# Review of a minibinder against 2-iminobutanoate/2-iminopropanoate deaminase

The target is 2-iminobutanoate/2-iminopropanoate deaminase from Pseudomonadota.

Target sequence: MDMKFIKVPDLPEPAGHYSPAVSANGFVFVAGQLPRDAHGVVPAGIDAQVRQAFANVDAVLRAAGSSLERIVSVTVYVTDIDNWPTVNAAYAAVLGNHKPARTIAVSPQLHFGCLLELQVVALA

Starting binder sequence: SREDEELEERLNAQLRALEAREFELEDQIHRAGGAERARLKAQLQATQEEYRRVYDEWPAVKERLRAQ

Modelled complex:
Amino acid sequence: MDMKFIKVPDLPEPAGHYSPAVSANGFVFVAGQLPRDAHGVVPAGIDAQVRQAFANVDAVLRAAGSSLERIVSVTVYVTDIDNWPTVNAAYAAVLGNHKPARTIAVSPQLHFGCLLELQVVALA
Amino acid sequence: SREDEELEERLNAQLRALEAREFELEDQIHRAGGAERARLKAQLQATQEEYRRVYDEWPAVKERLRAQ
């Protein structure tokens, strides 16, 4: 089994014990992406956070030779289920006609006050 | 150049250390109250400002290496 530990060229290696993504057996497993930009800023508002989190996913996928259109599974962690309709609208706007398998889960608190986090698996 | 390679490595290491410190401070703030929480928040802000300063230097170094 060949595993590739993905590095994103324009970001430093993570400080924690994880890789941005691992590629194996034709799949890319993306580490959870908080809606923080490269400077650690969390944008205000749910729509901006969804877009930032997907921008982070896209950067990791592209570093692995993949893309948002190749996502097969998304787990969306939200801190408050009452936010889901707003999160879902932004999510659908980002993915358009691409409808990967999806799970929604509640995680009551995320680092830095983030309102959502994305966990993604894509085709390589 | 070799100087740029060494600088890039140092900046990468600094960014990783600052990120680790940032998460440590976030966890400590979660458990703290009162004046201790206020002091930790000031330290977190300083850590985030330093990260941004170092990160803003890092892409220029990487671009110089790519251009070689």
């Amino acid at each position: 089994m060949d595993m590739k530990f993905i590095k994103v060229p324009d970001l430093p290696e993570p400080a924690g014990h994880y890789s941005p993504a691992v590629s194996a057996n034709g799949f890319v497993f993306v580490a959870g992406q908080l809606p923080r930009d490269a400077h650690g800023v969390v944008p205000a508002g749910i729509d901006a956070q969804v877009r930032q989190a997907f921008a982070n996913v896209d950067a990791v996928l592209r570093a692995a030779g993949s893309s948002l259109e190749r996502i097969v599974s998304v787990t969306v962690y939200v801190t408050d289920i009452d936010n889901w309709p707003t999160v879902n609208a932004a999510y659908a706007a980002v993915l358009g006609n691409h409808k990967p398998a999806r799970t929604i889960a509640v995680s009551p608190q995320l680092h830095f006050g983030c309102l959502l986090e994305l966990q993604v698996v894509a085709l390589a | 150049s070799r100087e740029d390679e060494e600088l890039e490595e140092r900046l990468n290491a600094q960014l990783r250390a600052l990120e680790a410190r940032e998460f440590e401070l976030e966890d400590q703030i979660h458990r703290a109250g009162g004046a201790e929480r206020a002091r930790l928040k000031a330290q977190l802000q300083a850590t985030q400002e330093e990260y941004r300063r170092v990160y803003d230097e890092w892409p220029a170094v990487k671009e110089r290496l790519r251009a070689q």

All structures and binding effects here are computed rather than measured, and they may be mistaken.

Step 1. Glu26→Ile, in the binder's first helix, makes predicted binding far weaker. The glutamate lies against target His111 and Phe112 and hydrogen-bonds to the Phe112 backbone. Isoleucine cannot form that bond, which may account for the loss, though the modelled complex is too uncertain for its contacts to be read. The starting design remains the template.

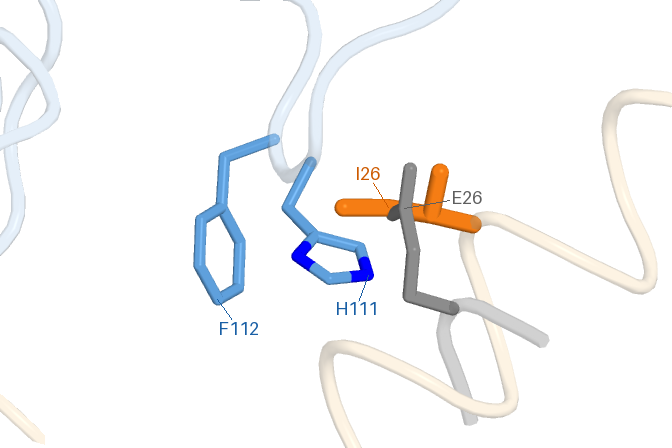
Glu26→Ile, with the old side chain in gray, the new one in orange, and target His111 and Phe112 in blue. Dashes in these pictures mark polar contacts in a single prediction; a bond that most other predictions lack is treated as absent in the text.

Step 2. Leu15→Ala, also in the first helix, ranks worse and is dropped. Both side chains touch target Pro12, but alanine probably covers less of the nonpolar ring. Other contacts shift too: binder Arg52 and Tyr55 lose hydrogen bonds to the target backbone, while Trp58 gains one.

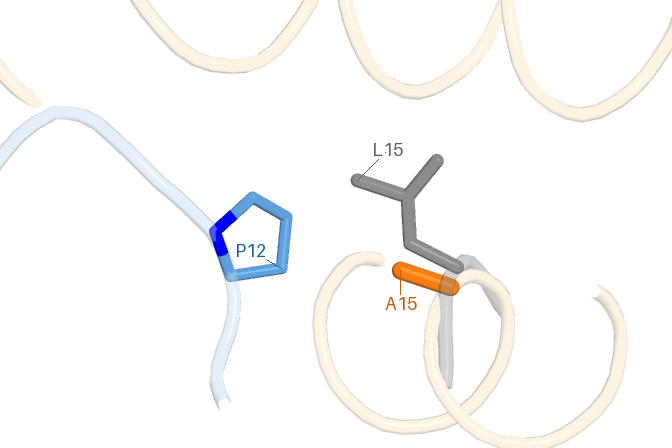
Leu15→Ala beside target Pro12.

Step 3. With Glu26→Asp, predicted affinity increases, and this design becomes the template. Aspartate keeps the packing against target His111 and Phe112 and the bond to the Phe112 backbone. Binder Leu44 now meets that phenylalanine too, although Arg52 loses its bond to the backbone of target His39. The shorter acid may let the binder settle closer while preserving a polar contact that isoleucine cannot supply.

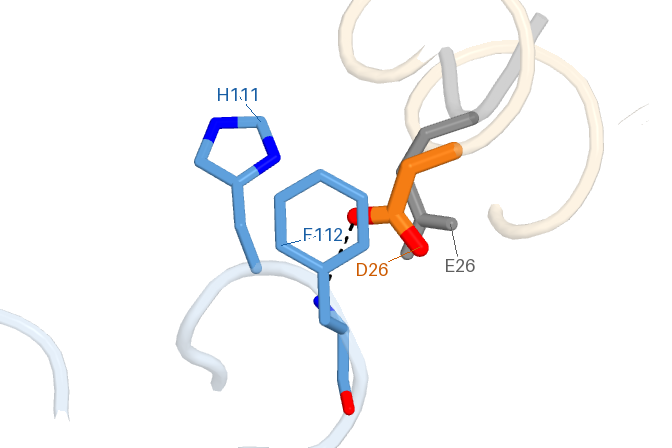
Glu26→Asp with target His111 and Phe112.

Step 4. Tyr55→Trp, in the second helix, gives a poorer predicted binder, so tyrosine stays. Tyrosine rests against target Ala38 and His39 and hydrogen-bonds to the Asp10 backbone. Tryptophan keeps the packing and adds target Pro12, but the hydrogen bond disappears, as does the one between binder Asp56 and target His39. The larger ring apparently cannot make up for these polar contacts.

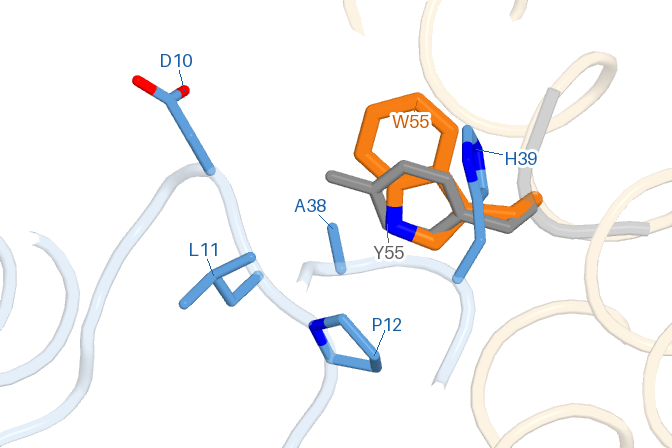
Tyr55→Trp among target Asp10, Leu11, Pro12, Ala38 and His39.

Step 5. Glu22→Arg, a charge reversal in the first helix, leaves predicted binding about the same and is not kept. A salt bridge with target Arg36 gives way to a close pairing of positive charges, while contact with target Phe112 persists. Compensation may come from the new arginine bonding to the backbone of target His39, and from binder Glu19 giving up its bond to target Ala15 to pair with Arg36.

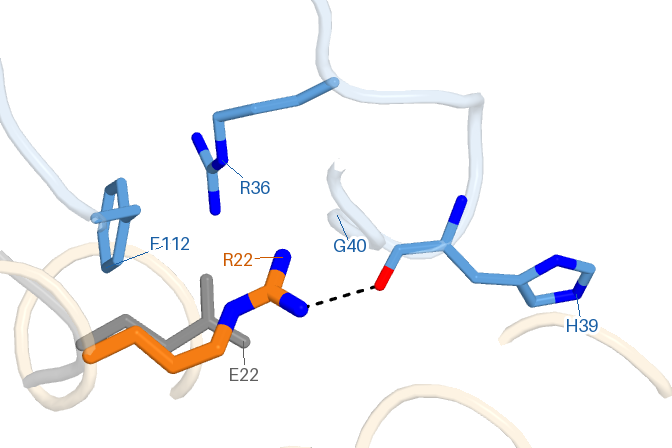
Glu22→Arg with target Arg36, His39, Gly40 and Phe112.

Step 6. Phe23→Tyr, in the first helix, ranks level with the template, which is retained. Either ring sits against target His111 and Phe112, and the added hydroxyl finds no hydrogen-bond partner on the target.

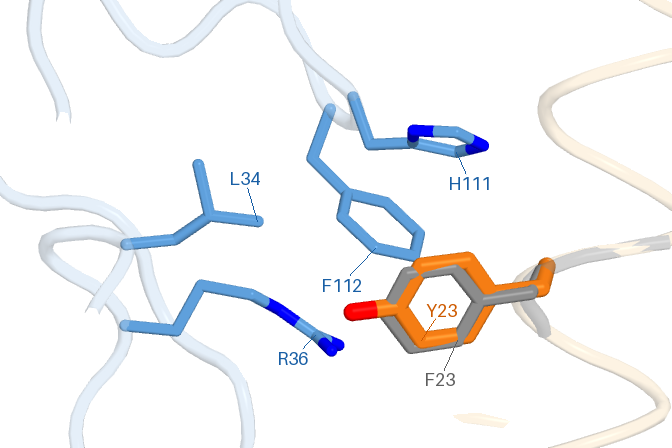
Phe23→Tyr with target Leu34, Arg36, His111 and Phe112.

Step 7. Leu44→Phe, in the second helix, brings no clear predicted gain or loss, and leucine stays. Both residues give target Phe112 a hydrophobic neighbor, suggesting that a ring is unnecessary here. A new hydrogen bond from binder Gln48 to the backbone of target Gly40 brings no evident benefit.

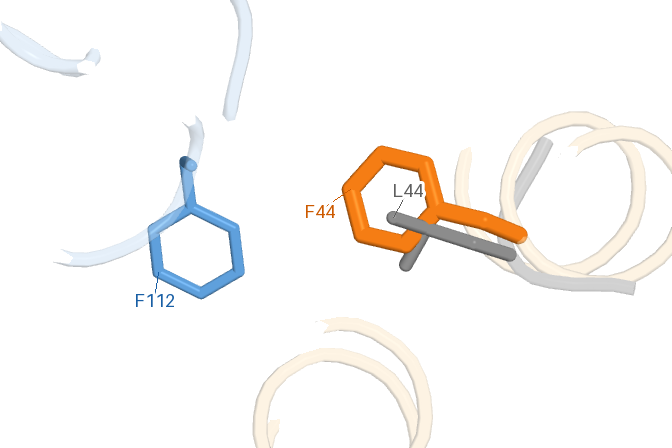
Leu44→Phe beside target Phe112.

Step 8. Asn12→His, in the first helix, yields a better predicted binder and is carried forward. Asparagine touches only target Pro12. Histidine keeps that contact, extends to target Glu13 and hydrogen-bonds to its backbone. A ring that can both pack and bond plausibly suits this loop, even though binder Trp58 loses contact with target Asp10.

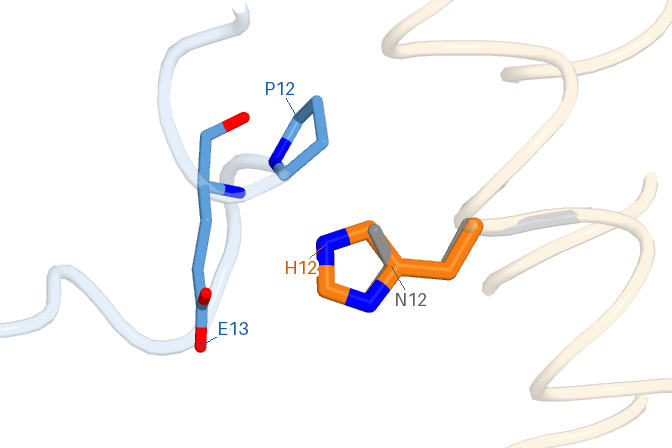
Asn12→His with target Pro12 and Glu13.

Step 9. Arg16→Ile, one helical turn along, has little effect on predicted affinity and is set aside. Arginine lies along target Glu13 and bonds to the Pro14 backbone. Isoleucine gives up the bond but touches both Glu13 and Ala15 of the target, so nonpolar packing may stand in for it.

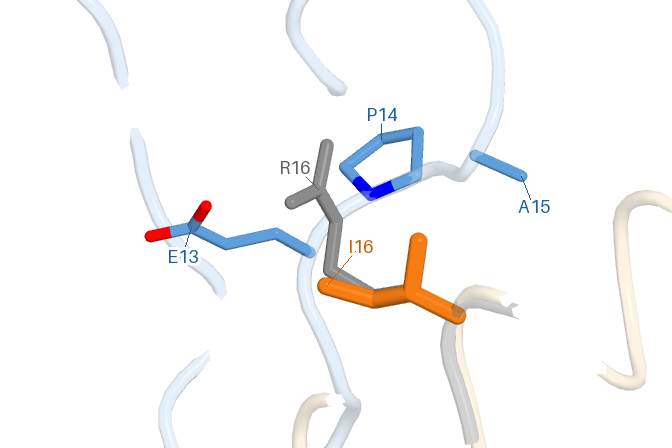
Arg16→Ile with target Glu13, Pro14 and Ala15.

Step 10. Phe23→Tyr, now on the template carrying His12, again ranks about the same. The ring still meets target His111 and Phe112, and a hydrogen bond appearing between binder His30 and target Gln109 makes no apparent difference. Phenylalanine stays.

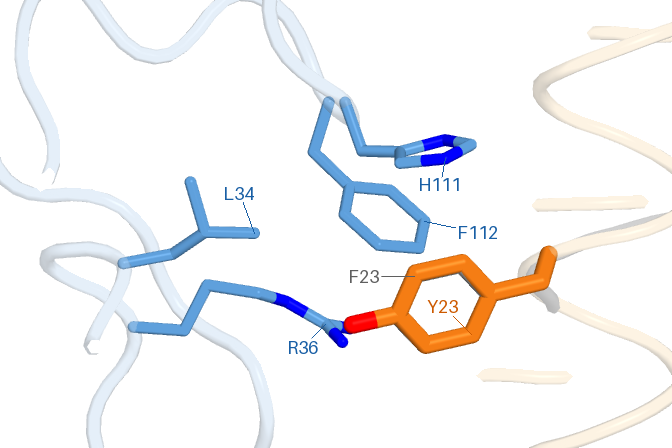
Phe23→Tyr near target Leu34, Arg36, His111 and Phe112.

Step 11. After Lys62→Arg, late in the second helix, predicted binding is essentially unchanged, and the template stands. Lysine's hydrogen bond to the backbone of target Pro9 is exchanged for a salt bridge with target Asp10, seemingly an even trade. Elsewhere, binder Asp26 takes over from Asp27 in bonding to target His111.

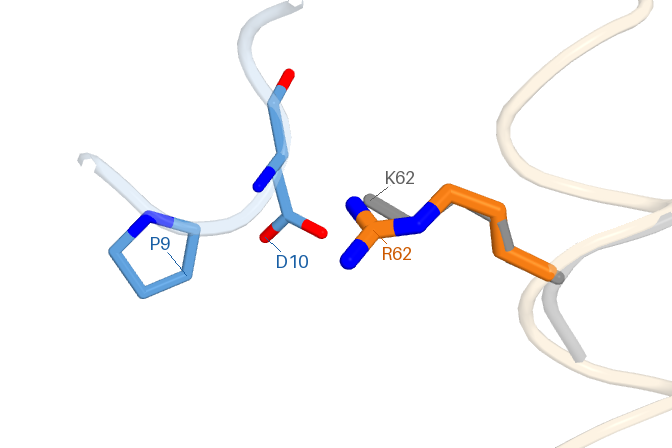
Lys62→Arg with target Pro9 and Asp10.

Step 12. Phe23→Met is a predicted loss and is discarded. Methionine touches the same target residues, His111 and Phe112, and the His111 hydrogen bond moves from binder Asp27 to Asp26 just as in the neutral step 11. The contacts alone therefore do not explain the result. Since tyrosine is tolerated, a flat, rigid ring probably fits these target rings better than a flexible chain does.

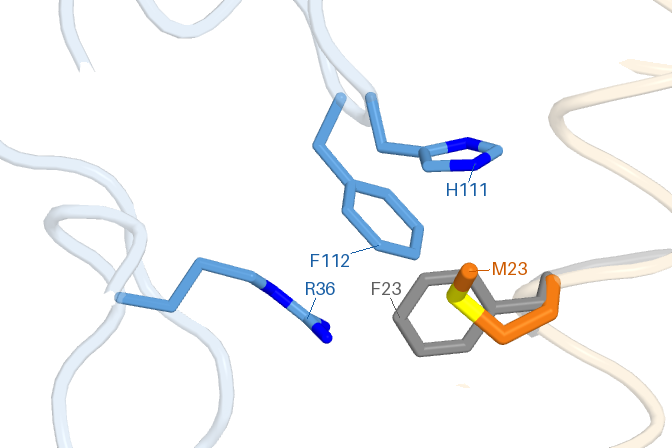
Phe23→Met with target Arg36, His111 and Phe112.

Step 13. Arg16→Lys ranks on a par with the template and is not adopted. Lysine keeps the charge but touches only target Ala15, without arginine's packing against Glu13 or its bond to Pro14. Together with the isoleucine result, this suggests that the arginine's particular contacts are dispensable.

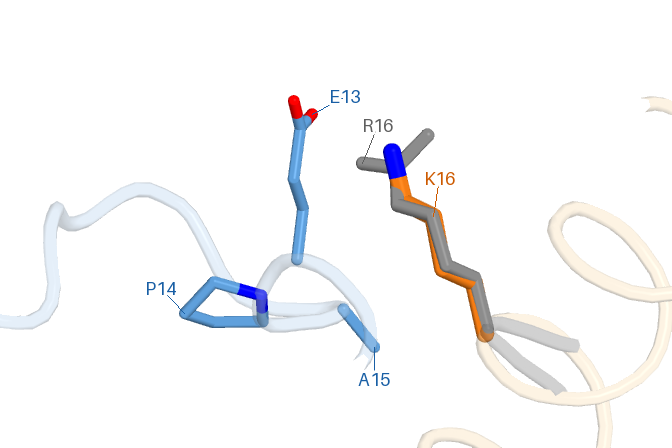
Arg16→Lys beside target Glu13, Pro14 and Ala15.

Step 14. With Pro59→Ile, in the second helix, predicted binding is stronger, and the replacement joins the template. Proline has no consistent contact with the target, whereas isoleucine rests against target Asp10. Binder Trp58 regains its own contact with that aspartate and His30 bonds to target Gln109, while binder Tyr55 parts from target Pro12. The gain may reflect the added packing, a more regular helix once proline is gone, or both.

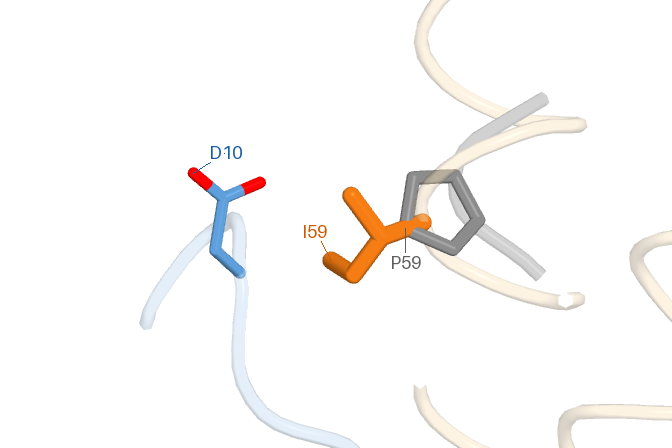
Pro59→Ile beside target Asp10.

Step 15. Trp58→His, at the neighboring position, decreases predicted affinity, so tryptophan is kept. Its broad indole spans target Asp10, Leu11 and Pro12, while histidine makes no lasting contact. The smaller, more polar ring probably cannot reach across this stretch of loop.

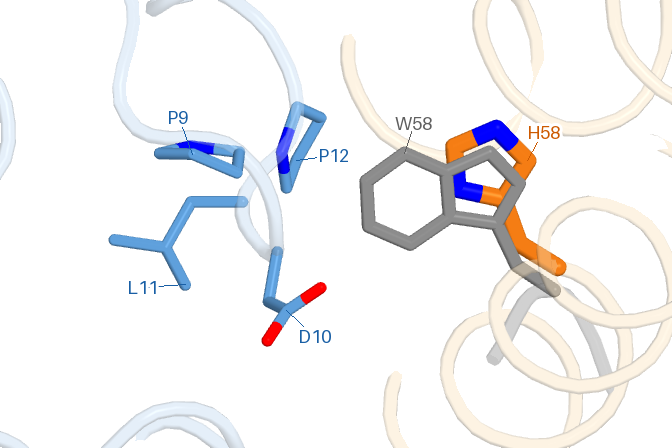
Trp58→His with target Pro9, Asp10, Leu11 and Pro12.

Step 16. Glu22→Arg, repeated with His12 and Ile59 in place, leaves predicted affinity much as it is, and the template is unchanged. As in step 5, the arginine sits near the like charge of target Arg36 and bonds to the His39 backbone, while binder Glu19 takes over the salt bridge. Binder Leu44 again loses touch with target Phe112. These changes appear to cancel out.

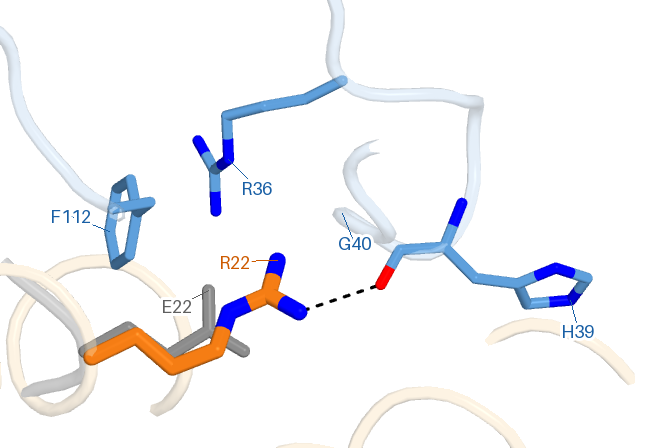
Glu22→Arg near target Arg36, His39, Gly40 and Phe112.

The best design overall combines Asn12→His, Glu26→Asp and Pro59→Ile. It ranks far better than the starting design, and its interface is predicted with confidence.

Final binder sequence: SREDEELEERLHAQLRALEAREFELDDQIHRAGGAERARLKAQLQATQEEYRRVYDEWIAVKERLRAQ

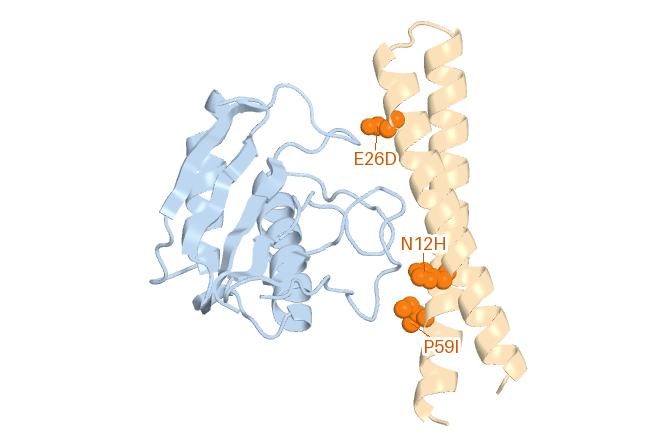
The whole final complex, with the target in pale blue, the binder in pale orange, and the side chains that differ from the start as orange spheres.

The predictions favor a binder whose helices pack against the target's loops and hydrogen-bond to their exposed backbone. At target His111 and Phe112, they favor a short acid at binder position 26 and an aromatic ring, phenylalanine or tyrosine, at 23. Leucine and phenylalanine serve about equally at 44.

Along target Pro9 to Glu13, the preferred binder residues are histidine at 12 for packing and a backbone bond, leucine at 15 for nonpolar bulk, the broad ring of tryptophan at 58, and isoleucine rather than proline at 59. Tyrosine at 55 links this loop to target Ala38 and His39.

Binder positions 16, 22 and 62 accept the replacements tried without a predicted gain, although tolerance of arginine at 22 may depend on Glu19 pairing with target Arg36. The predictions argue most strongly against isoleucine at 26, and also against shrinking Leu15 or Trp58, removing the ring at 23, or enlarging Tyr55 to tryptophan.